A binder for this site on the GGDEF domain-containing protein from Parasphingorhabdus sp. has to cover a small patch of helical isoleucines while accommodating the acidic, basic and polar groups around it.

The target sequence is: MIPWAITIPLGLYMSKQRFKLIGLTNRLKEVQTNLRQANKALERRANFDGMTGLLSRDSFFGQLDQMRAHKKTNVLMIIDVDHFKDINDSFGHPAGDQALILLGKIFRKTLRKGDLAGRIGGEEFGIFLPQTSAPEGQIIGEIIRHEIENTFFEPYHNMRHVITVSIGVAGVASHEERGALMGNADAALFNAKRRGRNQVALFEPWMSTKPRLVHDKVRDFKPIVAHSNFR

The starting design is a minibinder of 89 residues: MSRESEEERRRREELKREINEEVTKPYEVLYDLIQEARDIRYRLEYDDSLSPEERRELEEELAELEALEGPMTEVLRALRRIERELSRL

Predicted complex (target, then binder):
Amino acid sequence: MIPWAITIPLGLYMSKQRFKLIGLTNRLKEVQTNLRQANKALERRANFDGMTGLLSRDSFFGQLDQMRAHKKTNVLMIIDVDHFKDINDSFGHPAGDQALILLGKIFRKTLRKGDLAGRIGGEEFGIFLPQTSAPEGQIIGEIIRHEIENTFFEPYHNMRHVITVSIGVAGVASHEERGALMGNADAALFNAKRRGRNQVALFEPWMSTKPRLVHDKVRDFKPIVAHSNFR
Amino acid sequence: MSRESEEERRRREELKREINEEVTKPYEVLYDLIQEARDIRYRLEYDDSLSPEERRELEEELAELEALEGPMTEVLRALRRIERELSRL
């Protein structure tokens, strides 16, 4: 008779512990779900520009570095909105913001899965095209420029305005440093602007400038990139 | 100061729109050819299920697409000339 009295209370105790452990497991699954959601929200805030929905500068270049590590031809574009200050001055900052949002939509529509698009400055955008030759990148750049110029933009009631962009395009080898790649695309962009804007320039070696030992002008001379030897 | 009648301005804008429509189709053709080449390059690099015959066929198709670079560049130059003329109109 004594084993019965001990056995029954132990059975209830073990059943109660089993139920408690099941409850803890369910609680921990809920905590894990909440943690995943919080981490995803944090990643979204760090990875995307809130205005355009494109990649942030840091996320764009971080993903670019990972993708270009593989051998093959790739393309980097740097895109700058022509006369963006004039849009703000003529129609106000909300109109400038609308222009940037519109460009973000055009990039997402034109680009494919695996392409990267990011807002890398106030009016500057980066596009990275894997598996793309430099001539192909130039053509895609012209398509983007053409689409932007022909997209409806009405910054003020019954006042249509034409947005144009200048685009610098550079081919990417897997072994190039990011600083050199950025410098090449920047040099091409500068060339597109000097030729009259609203155009694409493909990088050519003569576009590179060496640092000057005696600084003089900032506007007409652009030796500065992430590393000191921009070529 | 140039004086343009409302009718002349409307006709000019109509011509610009018509020419832009003629430009869009060639850009779409160039886009499609480029994307086809990019798809093949991606498959050749990342698709481990390709048979040797399938790989050879894709490499031949890619070579043919890449041989179009010259003609595609010529089309692009023609499109850019038209667009520059439009900007003066």

Its first helix lays Tyr27, Leu30, Tyr31 and Ile34 across target Ile139, Ile140 and Ile143, and its second helix reaches target Glu142 and Arg145. All structures and outcomes here come from computational prediction, and none is measured. Each candidate is compared with the parent sequence, the best design up to that point.

The first candidate combines Glu69Gln, which alters a residue resting on target Pro135, with Ser87Asp, at a position lacking a stable contact. The pair is predicted to improve binding and is carried forward. Gln69 stays on the proline, Asp87 sits near the like-charged target Glu149, and binder Tyr42 gains contact with target Gln131. Neither substitution can be credited alone.

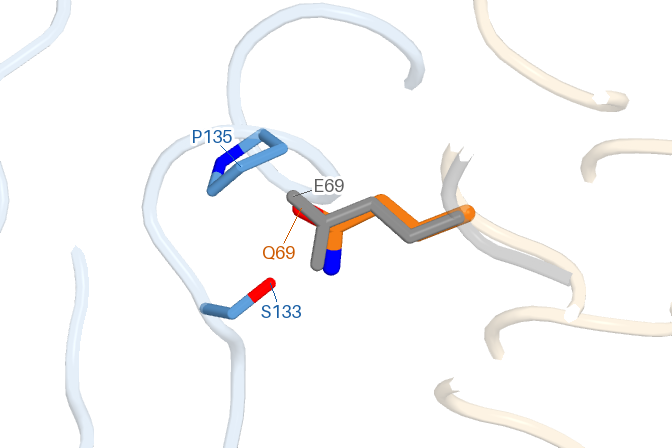
Glu69Gln is shown near target Ser133 and Pro135, with the old side chain gray, the new one orange and target residues blue. Throughout, dashed lines are the polar contacts of just the one model drawn; only those that persist from model to model count as bonds in the text.

Tyr46Gly removes a ring that touches and hydrogen-bonds to target His70, while Asp87His replaces the acid near target Glu149. The predicted effect is negative. His87 hydrogen-bonds to that glutamate, but Gly46 has no lasting contact. Lost packing or glycine's low helix propensity may outweigh the new bond.

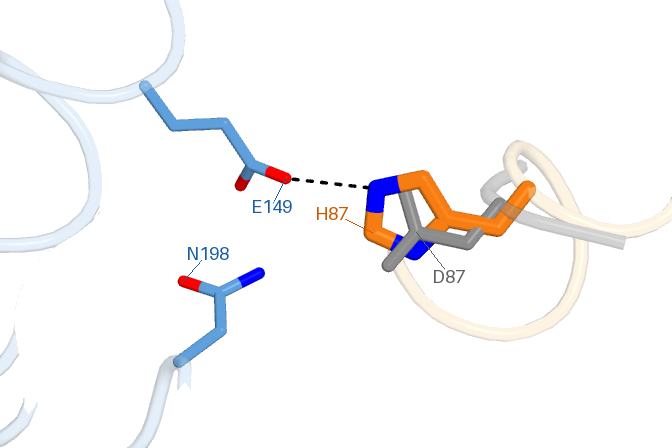
Asp87His is shown with target Glu149 and Asn198.

Arg77His changes a second-helix residue with no consistent target partner. Predicted binding is about the same, and the parent sequence stands. The histidine also finds no partner, which probably explains the indifference.

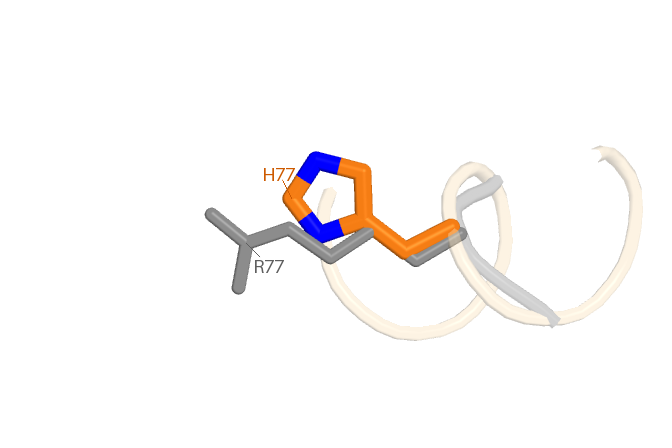
Arg77His has no target residue near enough to draw.

Arg41Lys and Glu45Lys alter two residues that hydrogen-bond to target Gln131. Arg41 also forms a salt bridge with target Glu136, and Glu45 lies against target Lys72. This candidate is expected to be a much weaker binder, and it cannot be placed reliably on the target. Lysine may fail to reproduce arginine's bonding, or the charge reversal may repel the target's lysine-bearing loop.

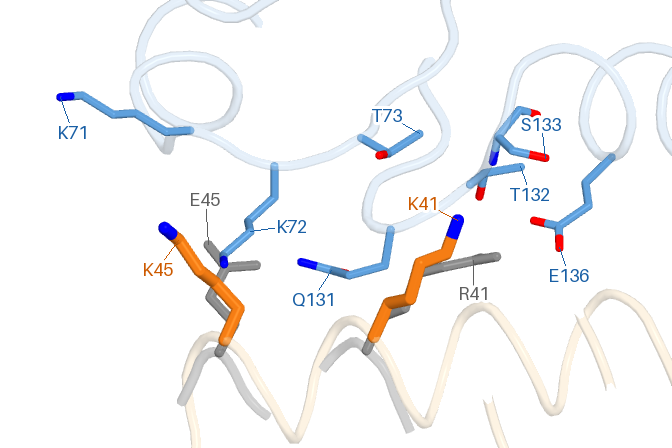
Arg41Lys and Glu45Lys are overlaid on the earlier pose, near target Lys72, Gln131 and Glu136.

Arg41Ile changes only the arginine that links target Gln131 and Glu136. It is predicted to weaken binding greatly. The binder shifts, Ile41 meets target Gln17, Arg18 and Leu21, and binder Leu30 and Arg38 lose contacts at the original site. The arginine's polar interactions therefore appear to help hold the first helix in place.

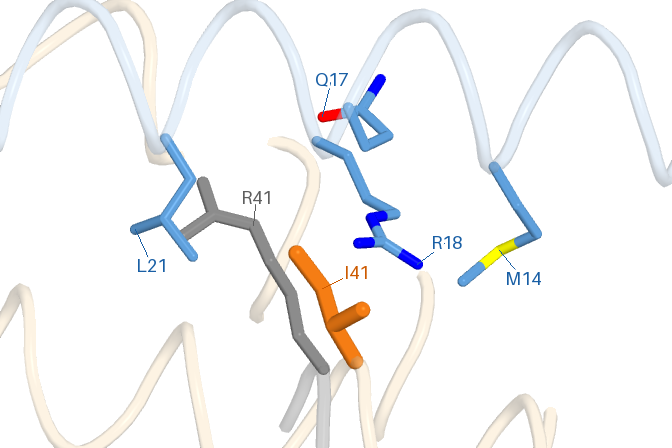
Arg41Ile is shown near target Gln17, Arg18 and Leu21, with the old binder overlaid on the new pose.

Tyr46Met replaces the ring that contacts target His70. Binding is predicted to change little, and the tyrosine is kept. Met46 only grazes target Lys71, suggesting that the histidine contact is dispensable, at least with a helix-compatible replacement.

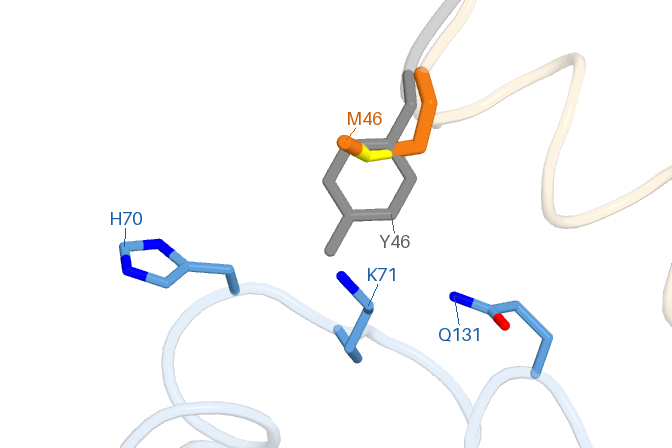
Tyr46Met is shown with target His70, Lys71 and Gln131.

Gln69Ser shortens the residue on target Pro135, and Leu76Tyr enlarges one lying against target Ile139 and Glu142. Together they are predicted to impair binding severely. Ser69 loses its contact, Tyr76 additionally reaches target Gln138, and binder Met72 leaves target Ile139. The ring may crowd the interface, although the serine could also contribute.

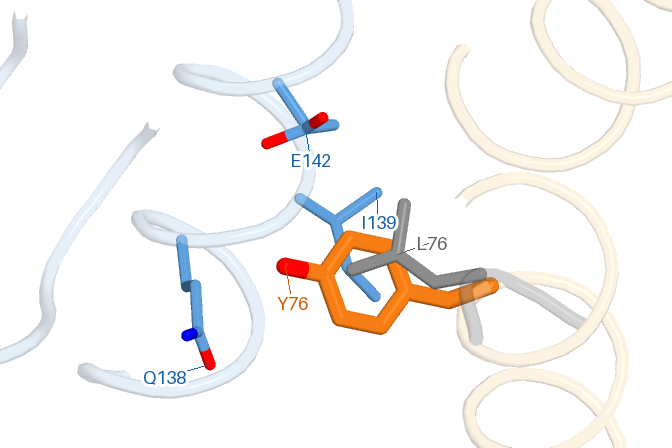
Leu76Tyr is shown with target Gln138, Ile139 and Glu142.

The next candidate carries Tyr31Ile and Glu83Gln. Tyr31 touches target Ile143 and hydrogen-bonds to the backbone of target Thr110, while Glu83 has a salt bridge to target Arg145 and a hydrogen bond to target His146. The predicted effect is strongly negative. Ile31 keeps only the nonpolar contact, and Gln83 merely brushes target His146 and Glu149. Lost polar bonds at either position could be responsible.

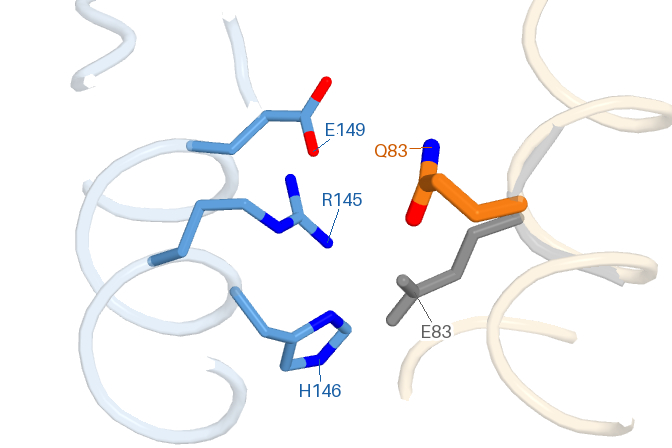
Glu83Gln is shown with target Arg145, His146 and Glu149.

Arg80Phe replaces a residue that forms a salt bridge with target Glu142 and lies against target Arg145. A weaker binder is expected. Phe80 still touches the glutamate but cannot pair with its charge, and binder Glu83 loses its own salt bridge. This charged patch seems to suit arginine better than a nonpolar ring.

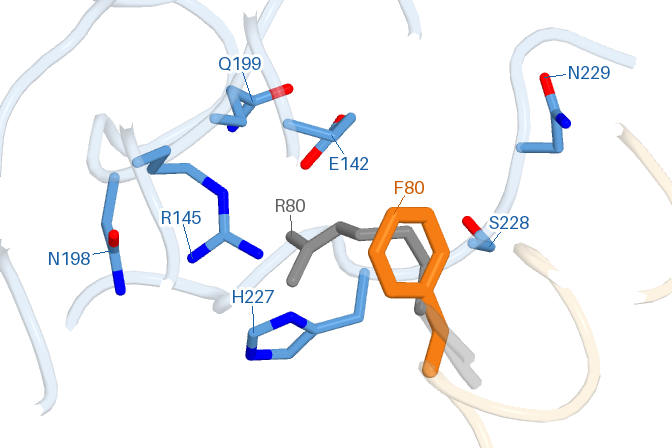
Arg80Phe is shown with nearby target residues, including Glu142, Arg145 and Asn198.

Gln35Met changes a residue hydrogen-bonded to target Arg112, and Tyr46Glu changes the partner of target His70. The combination is predicted to weaken binding. Met35 rests against the arginine and keeps the backbone hydrogen bond, while Glu46 forms a salt bridge with target Lys71. Loss of the glutamine's side-chain bond is a plausible cause, but it is not isolated.

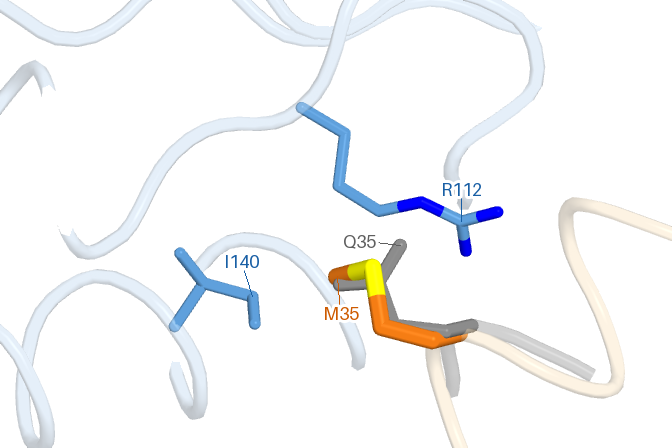
Gln35Met is shown with target Arg112 and Ile140.

Gln69Arg introduces a positive charge where glutamine touches target Pro135. It is predicted to impair binding. Arg69 keeps that contact, while binder Tyr42 loses its contact with target Gln131. The local contacts offer no clear explanation.

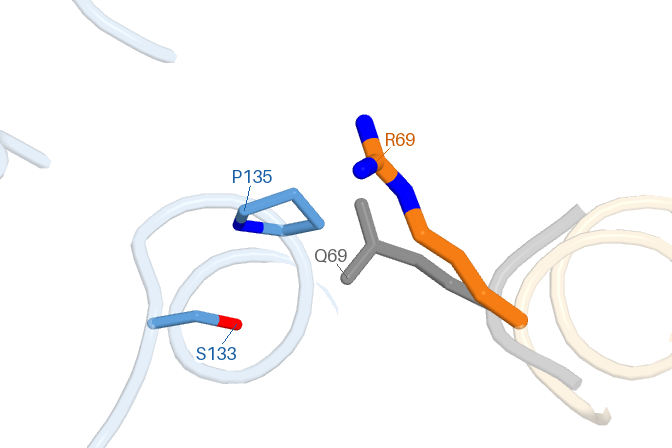
Gln69Arg is shown with target Ser133 and Pro135.

Tyr27Phe removes the hydroxyl from a ring seated against target Glu142, Ile143 and His146. The substitution is predicted to strengthen binding and enters the parent sequence. Phe27 keeps the same partners, binder Gln69 moves to hydrogen-bond with target Glu136, and binder Met72 and Leu76 leave target Ile139. The hydroxyl has no evident bonding partner on the target, so removing it may make the ring easier to bury.

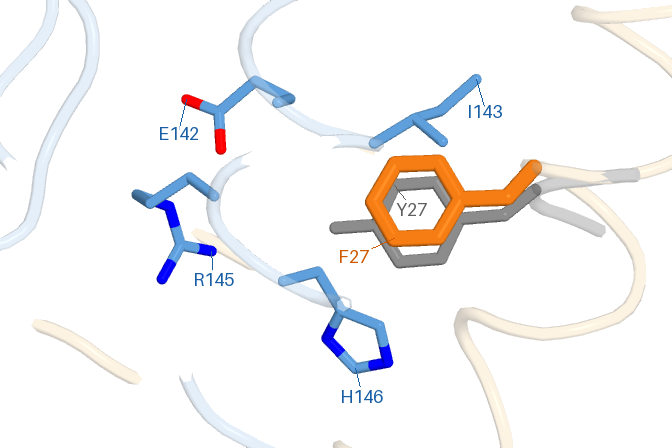
Tyr27Phe is shown with target Glu142, Ile143, Arg145 and His146.

Tyr31Met and Ile34Tyr come together. Tyr31 contacts target Thr110, Ile140 and Ile143, and Ile34 fits against target Glu136, Ile139 and Ile140. The candidate is expected to be a far weaker binder. No dependable binding arrangement emerges, possibly because the nonpolar center no longer matches the target's shape.

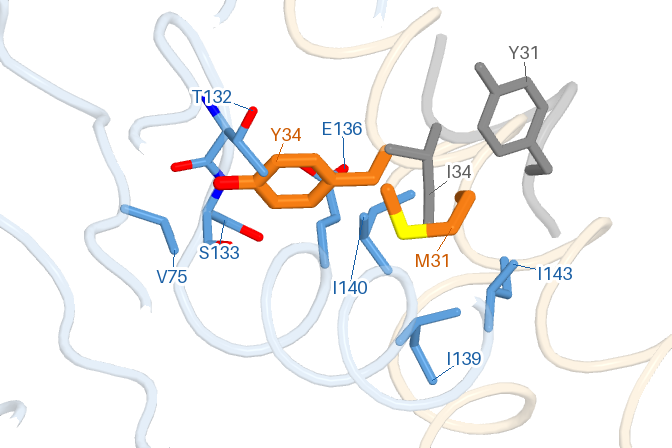
Tyr31Met and Ile34Tyr are overlaid on the earlier pose, near target Glu136, Ile139, Ile140 and Ile143.

Arg3Gly affects a residue near the binder's amino terminus that has no stable target contact. The predicted effect is negative. Gly3 has none either, yet contacts rearrange elsewhere, and binder Val23 leaves target His146. Any cause is probably indirect, such as a less stable first helix.

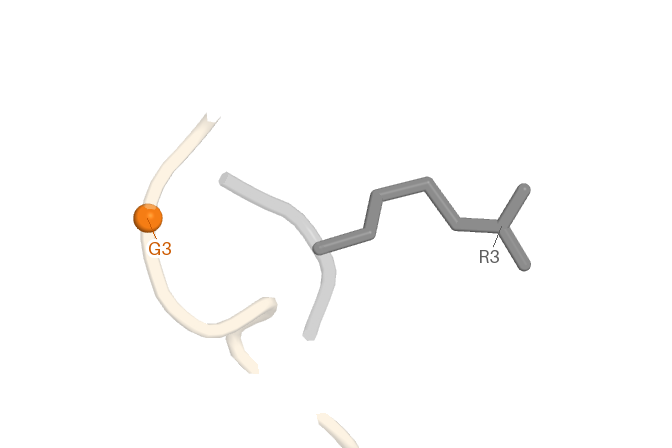
Arg3Gly is shown with the old binder overlaid on the new pose and no target residue in range.

Arg84Ile puts a branched nonpolar side chain at a second-helix position with no regular partner. It is predicted to improve binding and is retained. Ile84 settles against target Gln199, and binder Arg88 gains a hydrogen bond to the backbone of target Arg195. The benefit likely comes from extending the interface toward the end of this helix.

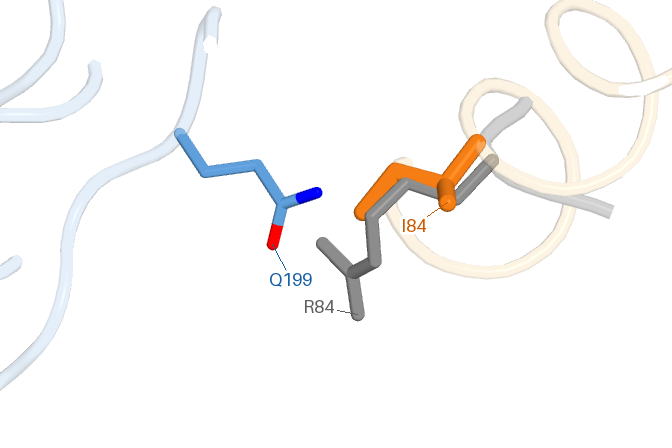
Arg84Ile is shown with target Gln199.

Ile34Tyr, on its own, enlarges the residue nestled against target Glu136, Ile139 and Ile140. Binding is predicted to weaken sharply, and the binder's placement becomes uncertain. The ring is probably too large for this space, which could also account for the earlier result with Tyr31Met.

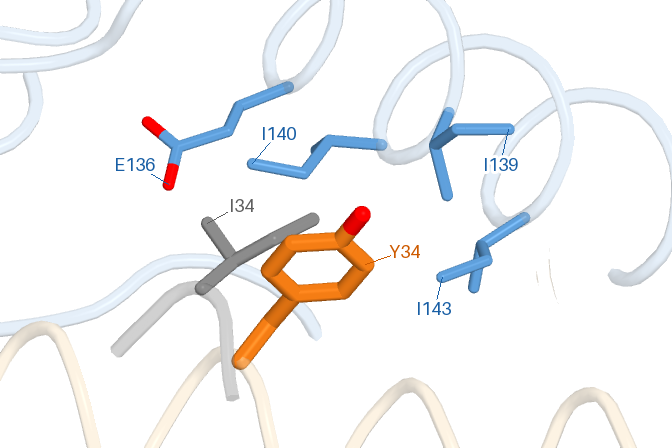
Ile34Tyr is shown with target Glu136, Ile139, Ile140 and Ile143.

Glu74Arg reverses a charge with no stable target contact, while Glu83Gln neutralizes one that now sits near target Glu149. The pair is predicted to impair binding greatly. Arg74 finds no partner, Gln83 hydrogen-bonds to target Arg145 and touches target His146, and binder Gln69 loses its bond to target Glu136. These contacts do not readily explain so large an effect. Both candidates containing Glu83Gln fare poorly, but neither isolates it.

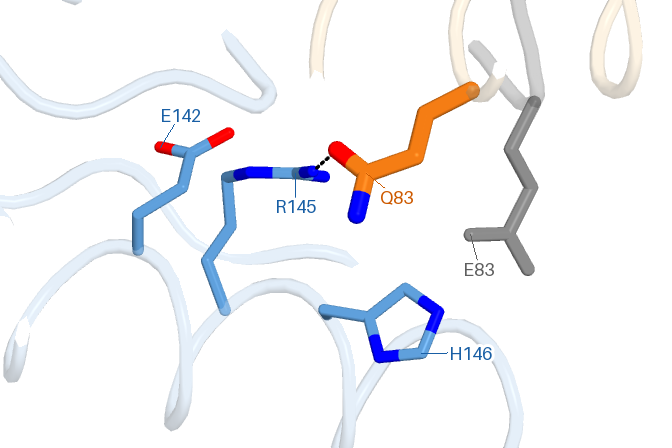
Glu83Gln is shown near target Glu142, Arg145 and His146, with the old binder overlaid on the new pose.

Tyr42Arg replaces a ring resting on target Gln131. The predicted effect is neutral, so the parent sequence is unchanged. Arg42 keeps the contact and adds a hydrogen bond, but its proximity to target Arg112 and the loss of neighboring contacts with target Lys71 may offset the gain.

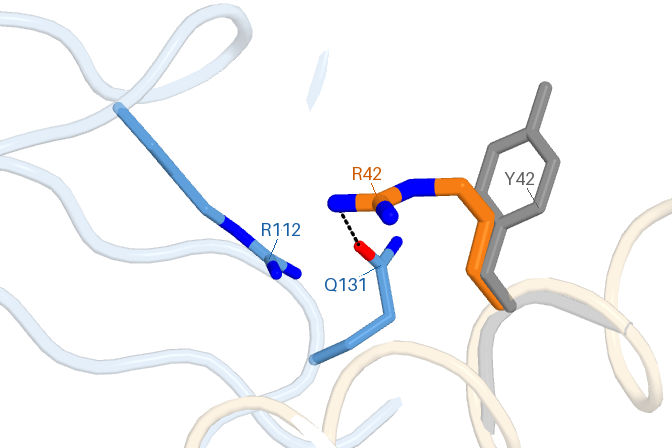
Tyr42Arg is shown with target Arg112 and Gln131.

The best design carries Tyr27Phe, Glu69Gln, Arg84Ile and Ser87Asp. Its interface is modelled with confidence, and it is expected to be a much stronger binder than the starting design.

Its sequence is: MSRESEEERRRREELKREINEEVTKPFEVLYDLIQEARDIRYRLEYDDSLSPEERRELEEELAELEALQGPMTEVLRALRRIEIELDRL

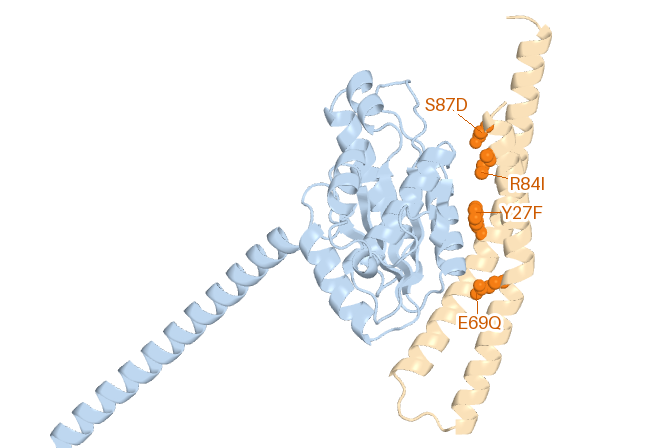
The final complex shows the target in pale blue and the binder in pale orange, with side chains that differ from the start as orange spheres.

For this target, the predictions favor a closely fitted nonpolar center on the binder's first helix: phenylalanine at 27 and a compact isoleucine at 34, alongside Leu30 and Tyr31, covering target Ile139, Ile140 and Ile143. Around it they favor arginine at binder positions 41 and 80, paired with target Glu136 and Glu142, respectively. Binder Gln35, Arg38 and Asp39 supply further modelled polar bonds around target Arg112 and Asp115, although none is varied alone. Isoleucine at 84 extends the interface, whereas positions 42, 46 and 77 tolerate at least some change.

The predictions disfavor a bulky ring at 34, nonpolar replacements for Arg41 or Arg80, arginine at 69, and glycine in the first helix, even away from the interface. Tyrosine at 76 and glutamine at 83 also merit caution, though that evidence comes only from paired substitutions.